Changes to a minibinder against Portibacter gliding motility lipoprotein GldH

Target sequence: MRKWIGFSLLVFLIACNNDVYYKQSYAIPSSGWEYDTPATFEFNVDDLETYFDLILDVDHSIDYVYENTYVKIHTTFPSGEKITDQVSLQLADDLDQWEGKCSGTNCTVSILLQNRVFFKEAGKHIIEIEQFNRVEPLMGINSLELKIVNAEK

Starting minibinder: EKQERPAARDFREMYEELKKNKGEELAELYKKQFKVFKKGDLPMDDPDFVEFLKDFKAFRARKRAERAQ

The two are predicted to dock like this:
Amino acid sequence: MRKWIGFSLLVFLIACNNDVYYKQSYAIPSSGWEYDTPATFEFNVDDLETYFDLILDVDHSIDYVYENTYVKIHTTFPSGEKITDQVSLQLADDLDQWEGKCSGTNCTVSILLQNRVFFKEAGKHIIEIEQFNRVEPLMGINSLELKIVNAEK
Amino acid sequence: EKQERPAARDFREMYEELKKNKGEELAELYKKQFKVFKKGDLPMDDPDFVEFLKDFKAFRARKRAERAQ
């Protein structure tokens, strides 16, 4: 009976990953997030015909003192072309409540970076996310998880 | 159910204490500075902001010590 419950949980986890094209976490040191240590994600693309969503899950301390986190997101394509976007990751609402789901000492919020996009190049892509706040080190950001998921209907 | 940010709760408590002990004018000035602070803008060249930040950090440190008793 107890092994049967553990088996069912394993099957459920496998089924939840069917639409995930890429998922990787990057831990931020407990000493803080410095400007020159970007969260780095590398993945290979072999599908130029599927729509994808790019989602960033931010895990932060419940004691994080700001309402947002500014980042620069650098994307390097297989051709060597590089683009940079500046993004404000909104962690709290206008009523000073956390947007994310909080449990104990941390909160996790999912942020949609790109909605229904195609990859234009096959090969290795590199995404580097650097903090761009007016404080170094930035305290209270625990980890980032980049997810690339199938958006087809 | 969303969770209130502890920094915002602490500022609300500081605001009420300031309003009672120092007057509404200073409390309203610090309310403006807290709005800047929570966005992470941190204009350290503004003496009014620097004074607010010093007092806010001191207030929060005192509250943490009181809660730890």
């Amino acid at each position: 009976m107890r092994k049967w419950i553990g088996f069912s949980l394993l099957v459920f986890l496998i089924a939840c990953n069917n639409d995930v094209y890429y998922k990787q976490s990057y831990a931020i040191p407990s000493s803080g997030w410095e400007y020159d240590t970007p969260a780095t994600f590398e993945f290979n693309v072999d599908d130029l015909e599927t729509y994808f969503d790019l989602i960033l899950d931010v895990d932060h301390s419940i004691d994080y003192v700001y309402e947002n986190t500014y980042v620069k997101i650098h994307t390097t394509f297989p051709s060597g072309e590089k683009i940079t976007d500046q993004v404000s990751l909104q962690l709290a609402d206008d009523l000073d409540q956390w947007e994310g789901k909080c449990s104990g000492t941390n909160c996790t919020v999912s942020i949609l970076l790109q909605n229904r996009v195609f990859f234009k190049e096959a090969g290795k892509h590199i995404i580097e996310i650097e903090q761009f706040n007016r404080v170094e080190p930035l305290m209270g950001i625990n980890s980032l998880e980049l997810k690339i998921v199938n958006a087809e209907k | 159910e969303k969770q209130e940010r502890p920094a915002a709760r602490d500022f609300r408590e500081m605001y009420e204490e300031l309003k009672k002990n120092k007057g509404e004018e200073l409390a309203e000035l610090y309310k403006k500075q807290f709005k800047v602070f929570k966005k992470g803008d941190l204009p350290m060249d503004d003496p009014d902001f620097v004074e607010f930040l010093k007092d806010f950090k001191a207030f929060r440190a005192r509250k943490r010590a009181e809660r730890a008793q």

All structures and binding effects here are computed estimates that only experiments could confirm.

1. The first variant changed the binder's R to W at position 5, F to Y at 37, K to N at 38 and K to F at 39. Predicted binding was severely impaired relative to the starting design, the initial reference. The binder's R5 and K38 had formed salt bridges with target D96, and K39 with target E67. Removing three positive charges beside these acids may have hurt, but no reliable complex emerged to show it.

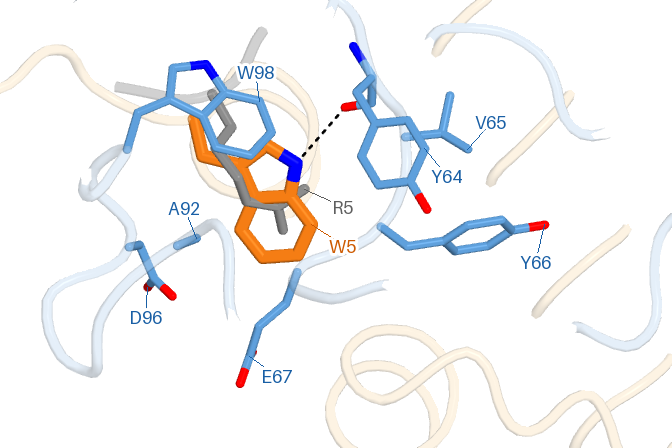
R to W at position 5 near target V65, D96 and W98, with the old side chain gray, the new one orange and target residues blue. Throughout, dashed lines are the polar contacts of just the one model drawn; some don't hold up in repeat predictions, and the text doesn't count them.

2. With P to V at position 6, A to N at 7, G to L at 40 and D to P at 41, predicted affinity was badly compromised. The binder's P6 had rested against target I62 and D63, and A7 against target V65. The placement became uncertain; replacing glycine and adding proline may have distorted the loop at 40 and 41.

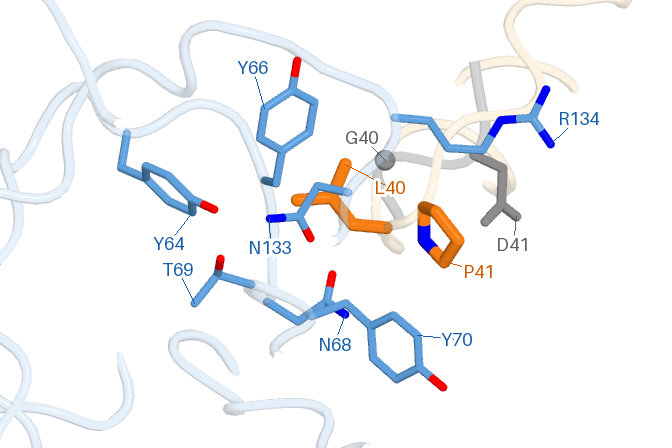
G to L at position 40 and D to P at 41, near target Y66, Y70 and R134.

3. The model indicated that K to E at position 2, Q to S at 3, E to R at 4 and L to K at 42 greatly weakened the interface, leaving no dependable pose. The binder's K2 had paired with target D93 and E99, which glutamate could repel, while L42 had offered target Y66 a nonpolar partner.

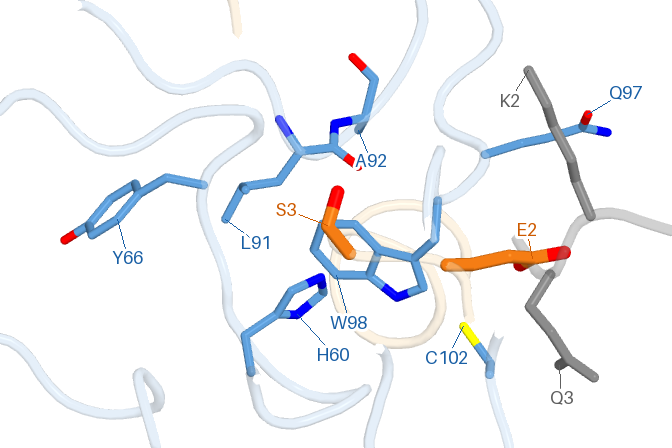
Q to S at position 3 and K to E at 2, overlaid on the reference pose near target Q97, W98 and C102.

4. The variant with R to L at position 5 underperformed the reference in predicted binding. In this loop position, leucine kept the backbone hydrogen bond to target D96 and touched target E67, A92, Q97 and W98. It lost arginine's salt bridge to D96 and hydrogen bond to the target V65 backbone. A bulky nonpolar group may sit poorly between these acids.

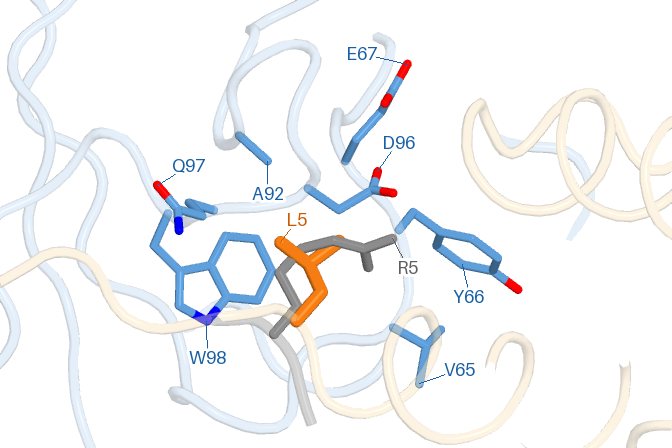
R to L at position 5, near target E67, D96 and W98.

5. Under Q to I at position 3, R to G at 5, A to K at 8 and K to H at 38, predicted binding was heavily impaired. The binder's Q3 and R5 had bonded backbone to backbone with target W98 and D96, and A8 had lain against D96. Glycine might have loosened this segment, though no trustworthy structure resulted.

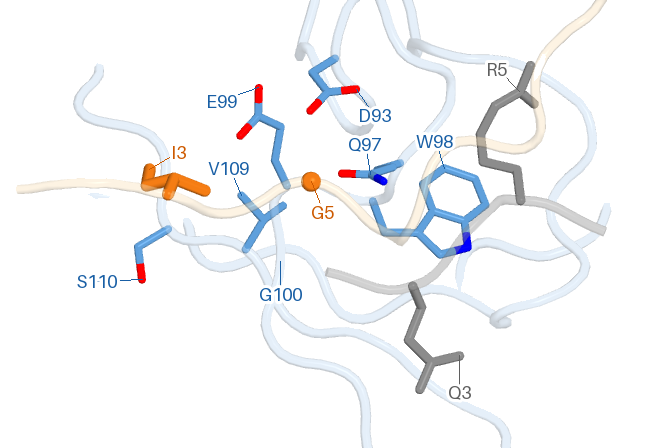
R to G at position 5 and Q to I at 3, superimposed on the reference pose near target D93, Q97 and W98.

6. For K to G at position 2, R to K at 5, K to P at 38 and K to E at 39, computed affinity fell sharply, and the binder could not be placed reliably. Three lysines that had paired with target acids were gone. Proline could also have disturbed the second helix, where K38 had bonded to the backbone of target E67.

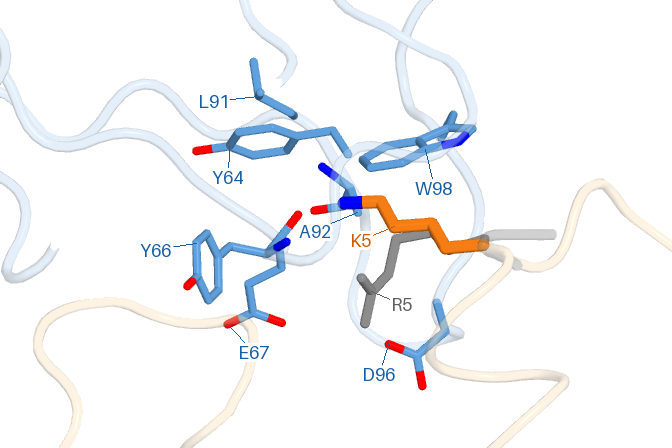
R to K at position 5, overlaid on the reference pose near target E67, D96 and W98.

7. In the model, E to Y at position 4, R to K at 5, A to G at 7 and K to H at 38 substantially weakened the interface. Lysine retained the charge at position 5, but mostly neutral histidine would poorly replace K38's salt bridge to target D96. With the pose unresolved, the cause stayed open.

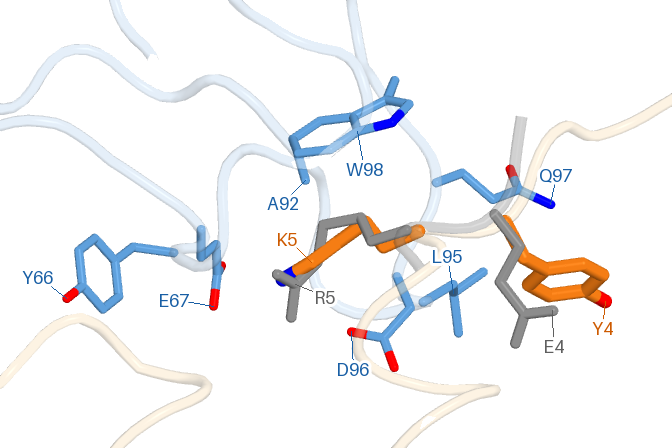
R to K at position 5 and E to Y at 4, near target D96, Q97 and W98.

8. The variant with A to I at position 7 roughly paralleled the reference in predicted binding and was not carried forward. Isoleucine met target V65 from the first helix just as alanine had, suggesting room for extra bulk but little reward.

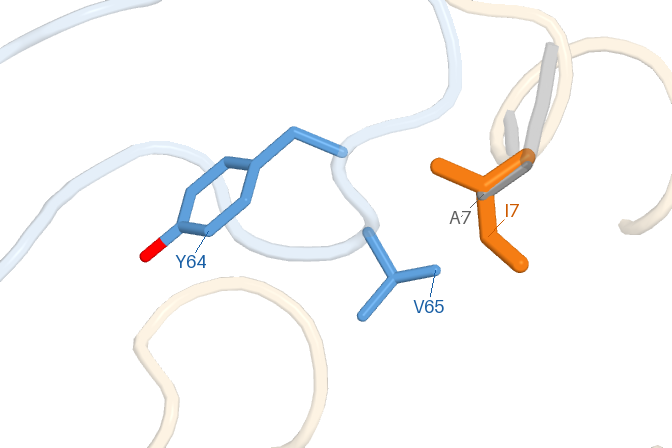
A to I at position 7, beside target Y64 and V65.

9. Predicted binding under R to K at position 60 was impaired. Both side chains, in the binder's third helix, only grazed target V65, so the contacts did not explain the decline.

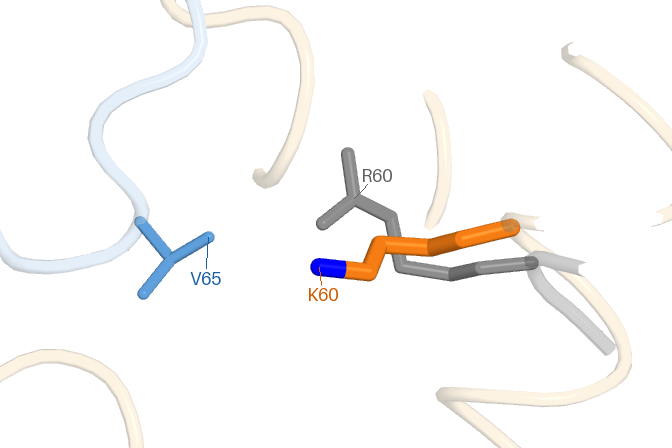
R to K at position 60, near target V65.

10. With K to H at position 2, P to F at 6, K to M at 38 and K to Q at 39, expected affinity was severely compromised and no convincing complex formed. Again three lysines facing target D93, E99, D96 and E67 were removed, although their effect could not be separated from that of the new ring.

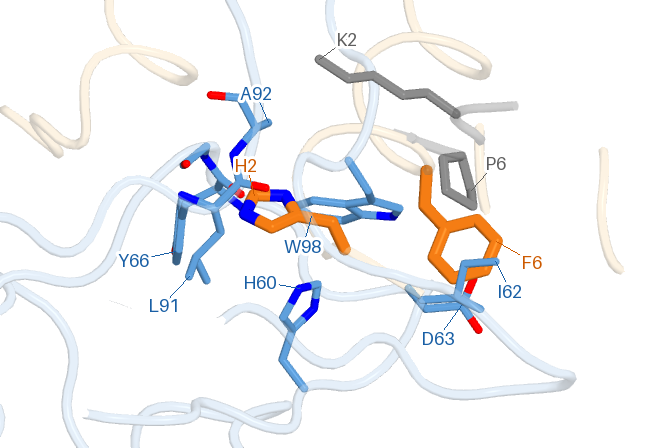
K to H at position 2 and P to F at 6, laid over the reference pose near target I62, D63 and W98.

11. The model indicated that P to E at position 6 alone greatly weakened the interface, leaving the pose uncertain. Proline had started the first helix against target I62 and D63. A carboxylate there would plausibly be repelled by the aspartate and make a poor partner for the isoleucine.

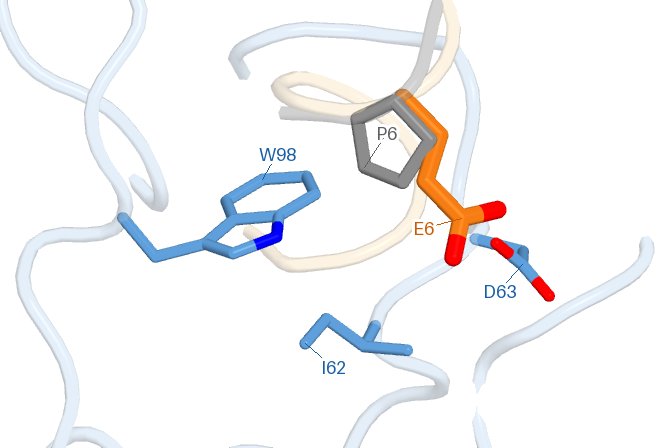
P to E at position 6, superimposed on the reference pose near target I62, D63 and W98.

12. The variant with R to T at position 5 outperformed the reference in predicted binding and replaced it. Threonine kept the backbone bond to target D96 and lay against D96 and target W98. The binder's P6 gained contact with W98, and L42 with target R134, while Q3 left target I62 and C102. Like leucine, threonine gave up the salt bridge, so that pairing was evidently dispensable; a small polar side chain may simply have fitted better.

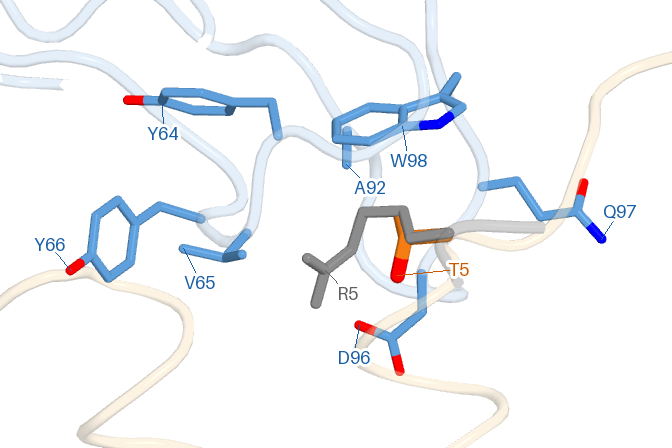
R to T at position 5, near target A92, D96 and W98.

13. Under T to I at position 5, A to F at 7, F to I at 37 and K to H at 39, predicted binding was severely impaired, with no dependable placement. Position 5 lost its hydroxyl beside target D96, and position 37 lost the ring that had met target V65 and Y66. Either could have contributed.

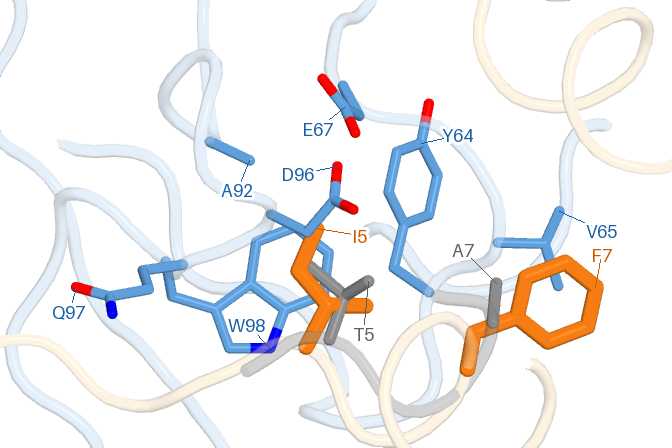
T to I at position 5 and A to F at 7, near target V65, D96 and W98.

14. With K to Y at position 31, V to L at 36, D to E at 41 and R to K at 64, predicted affinity improved, and all four changes entered the reference. The binder's E41 kept the backbone hydrogen bond that D41 had made to target R134, and the other three positions had no consistent target contact before or after. The contacts therefore did not explain the gain, and no single change could be credited.

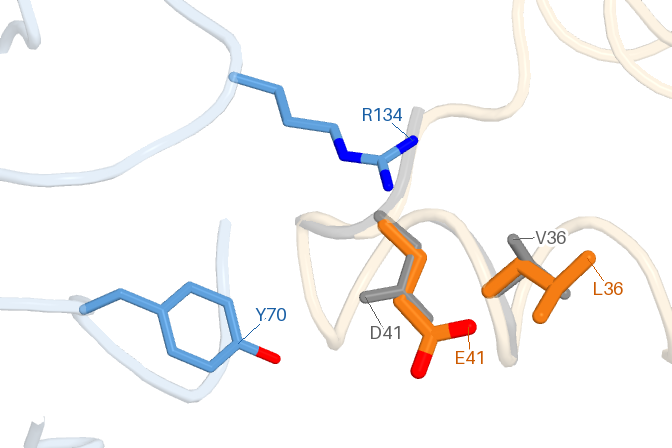
D to E at position 41 and V to L at 36, with target Y70 and R134.

15. In the model, E to D at position 4, P to Q at 6, F to W at 37 and E to D at 41 greatly weakened the interface. The binder's P6 had nestled against target I62 and W98, and F37 against target V65 and Y66. Polar glutamine or the larger ring may have disrupted these patches, but the pose was too uncertain to tell.

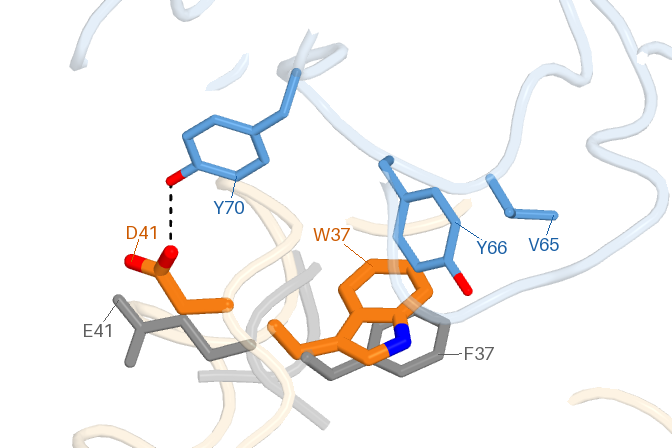
F to W at position 37 and E to D at 41, near target V65, Y66 and Y70.

16. The variant with E to T at position 4, T to V at 5, K to I at 39 and G to F at 40 fell far below the reference in predicted binding and lacked a reliable pose. Valine removed the hydroxyl near target D96, and phenylalanine could have strained the turn beside K39's backbone bond to target Y70.

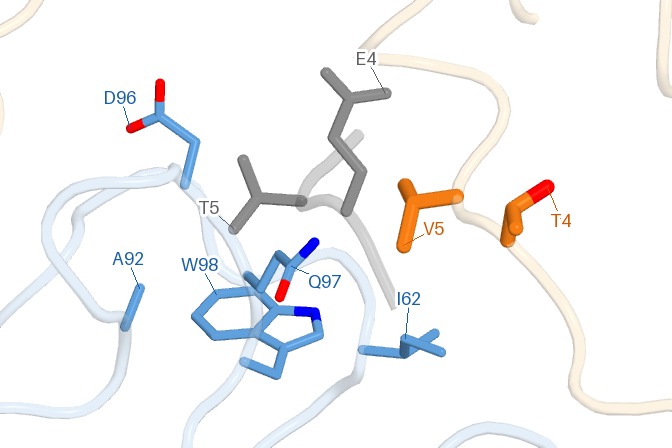
T to V at position 5 and E to T at 4, overlaid on the reference pose near target D96, Q97 and W98.

17. Predicted binding under P to M at position 6 was essentially preserved, and the reference kept proline. Methionine held the contact with target I62 and exchanged target W98 for D63, while the binder's K39 regained its salt bridge to target E67. Proline's ring thus seemed replaceable by another nonpolar side chain.

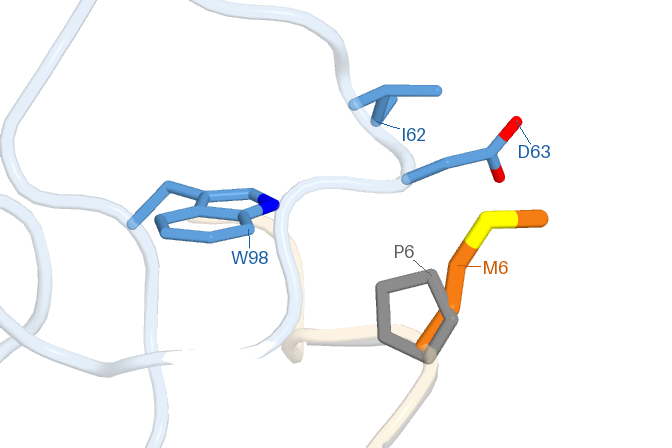
P to M at position 6, near target I62, D63 and W98.

18. For F to I at position 37 alone, computed affinity was badly compromised. Isoleucine still touched target Y66 but lost target V65, and the binder's E41 lost its backbone bond to target R134. The shorter, branched side chain probably could not span both residues as the flat ring had.

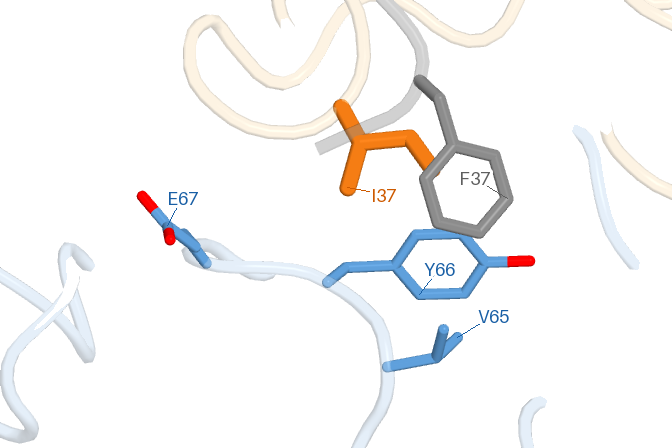
F to I at position 37, beside target V65, Y66 and E67.

19. The model indicated that A to W at position 7, G to S at 23, L to E at 36 and F to Y at 37 greatly weakened the interface. The binder's W7 bonded to the backbone of target Y64 and V65 and reached as far as target D96 and W98. However, Y37 only brushed target V65 and Y66, and P6 lost target I62 and W98. Tryptophan's new contacts may have displaced more useful ones, though its effect was not isolated.

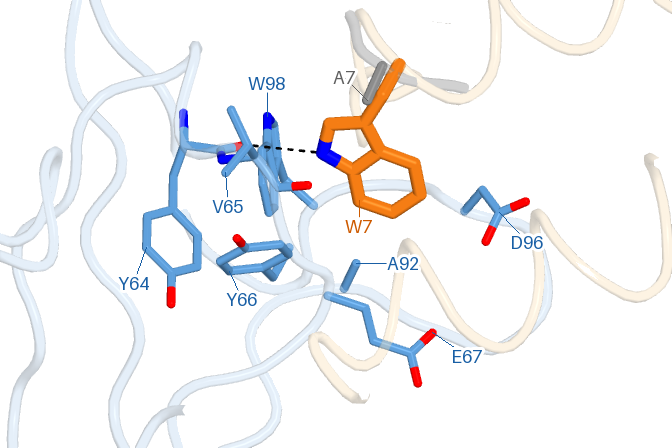
A to W at position 7, near target V65, Y66, D96 and W98.

The best design was variant 14, carrying T5, Y31, L36, E41 and K64. It had a confidently modelled interface and was predicted to bind far better than the start.

Final minibinder: EKQETPAARDFREMYEELKKNKGEELAELYYKQFKLFKKGELPMDDPDFVEFLKDFKAFRARKKAERAQ

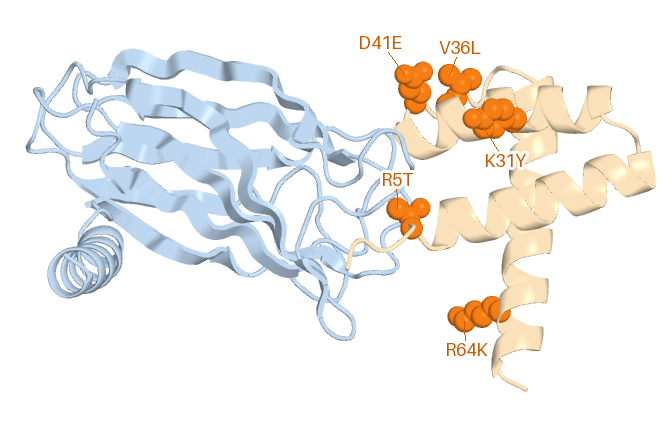
The final complex, with the target pale blue, the binder pale orange and side chains that differ from the start as orange spheres.

The predictions favored a binder that gripped GldH with two segments. In the first, the backbones of binder Q3 and T5 bonded to target W98 and D96, with K2 against target Q97 and A8 against D96. Position 5 did best with small, polar threonine, and position 6 with nonpolar proline or methionine against target I62. In the second, phenylalanine at 37 covered target V65 and Y66, K38 supplied a positive charge to D96, and L42 lay against target Y66 and R134. The backbones of binder residues 38, 39 and 41 bonded to target E67, Y70 and R134, respectively.

Taken singly, the predictions argued against leucine at 5, glutamate at 6, isoleucine at 37 and lysine at 60. Every variant that changed several contacting residues together also fared far worse, so the computed results favored changing this interface one residue at a time.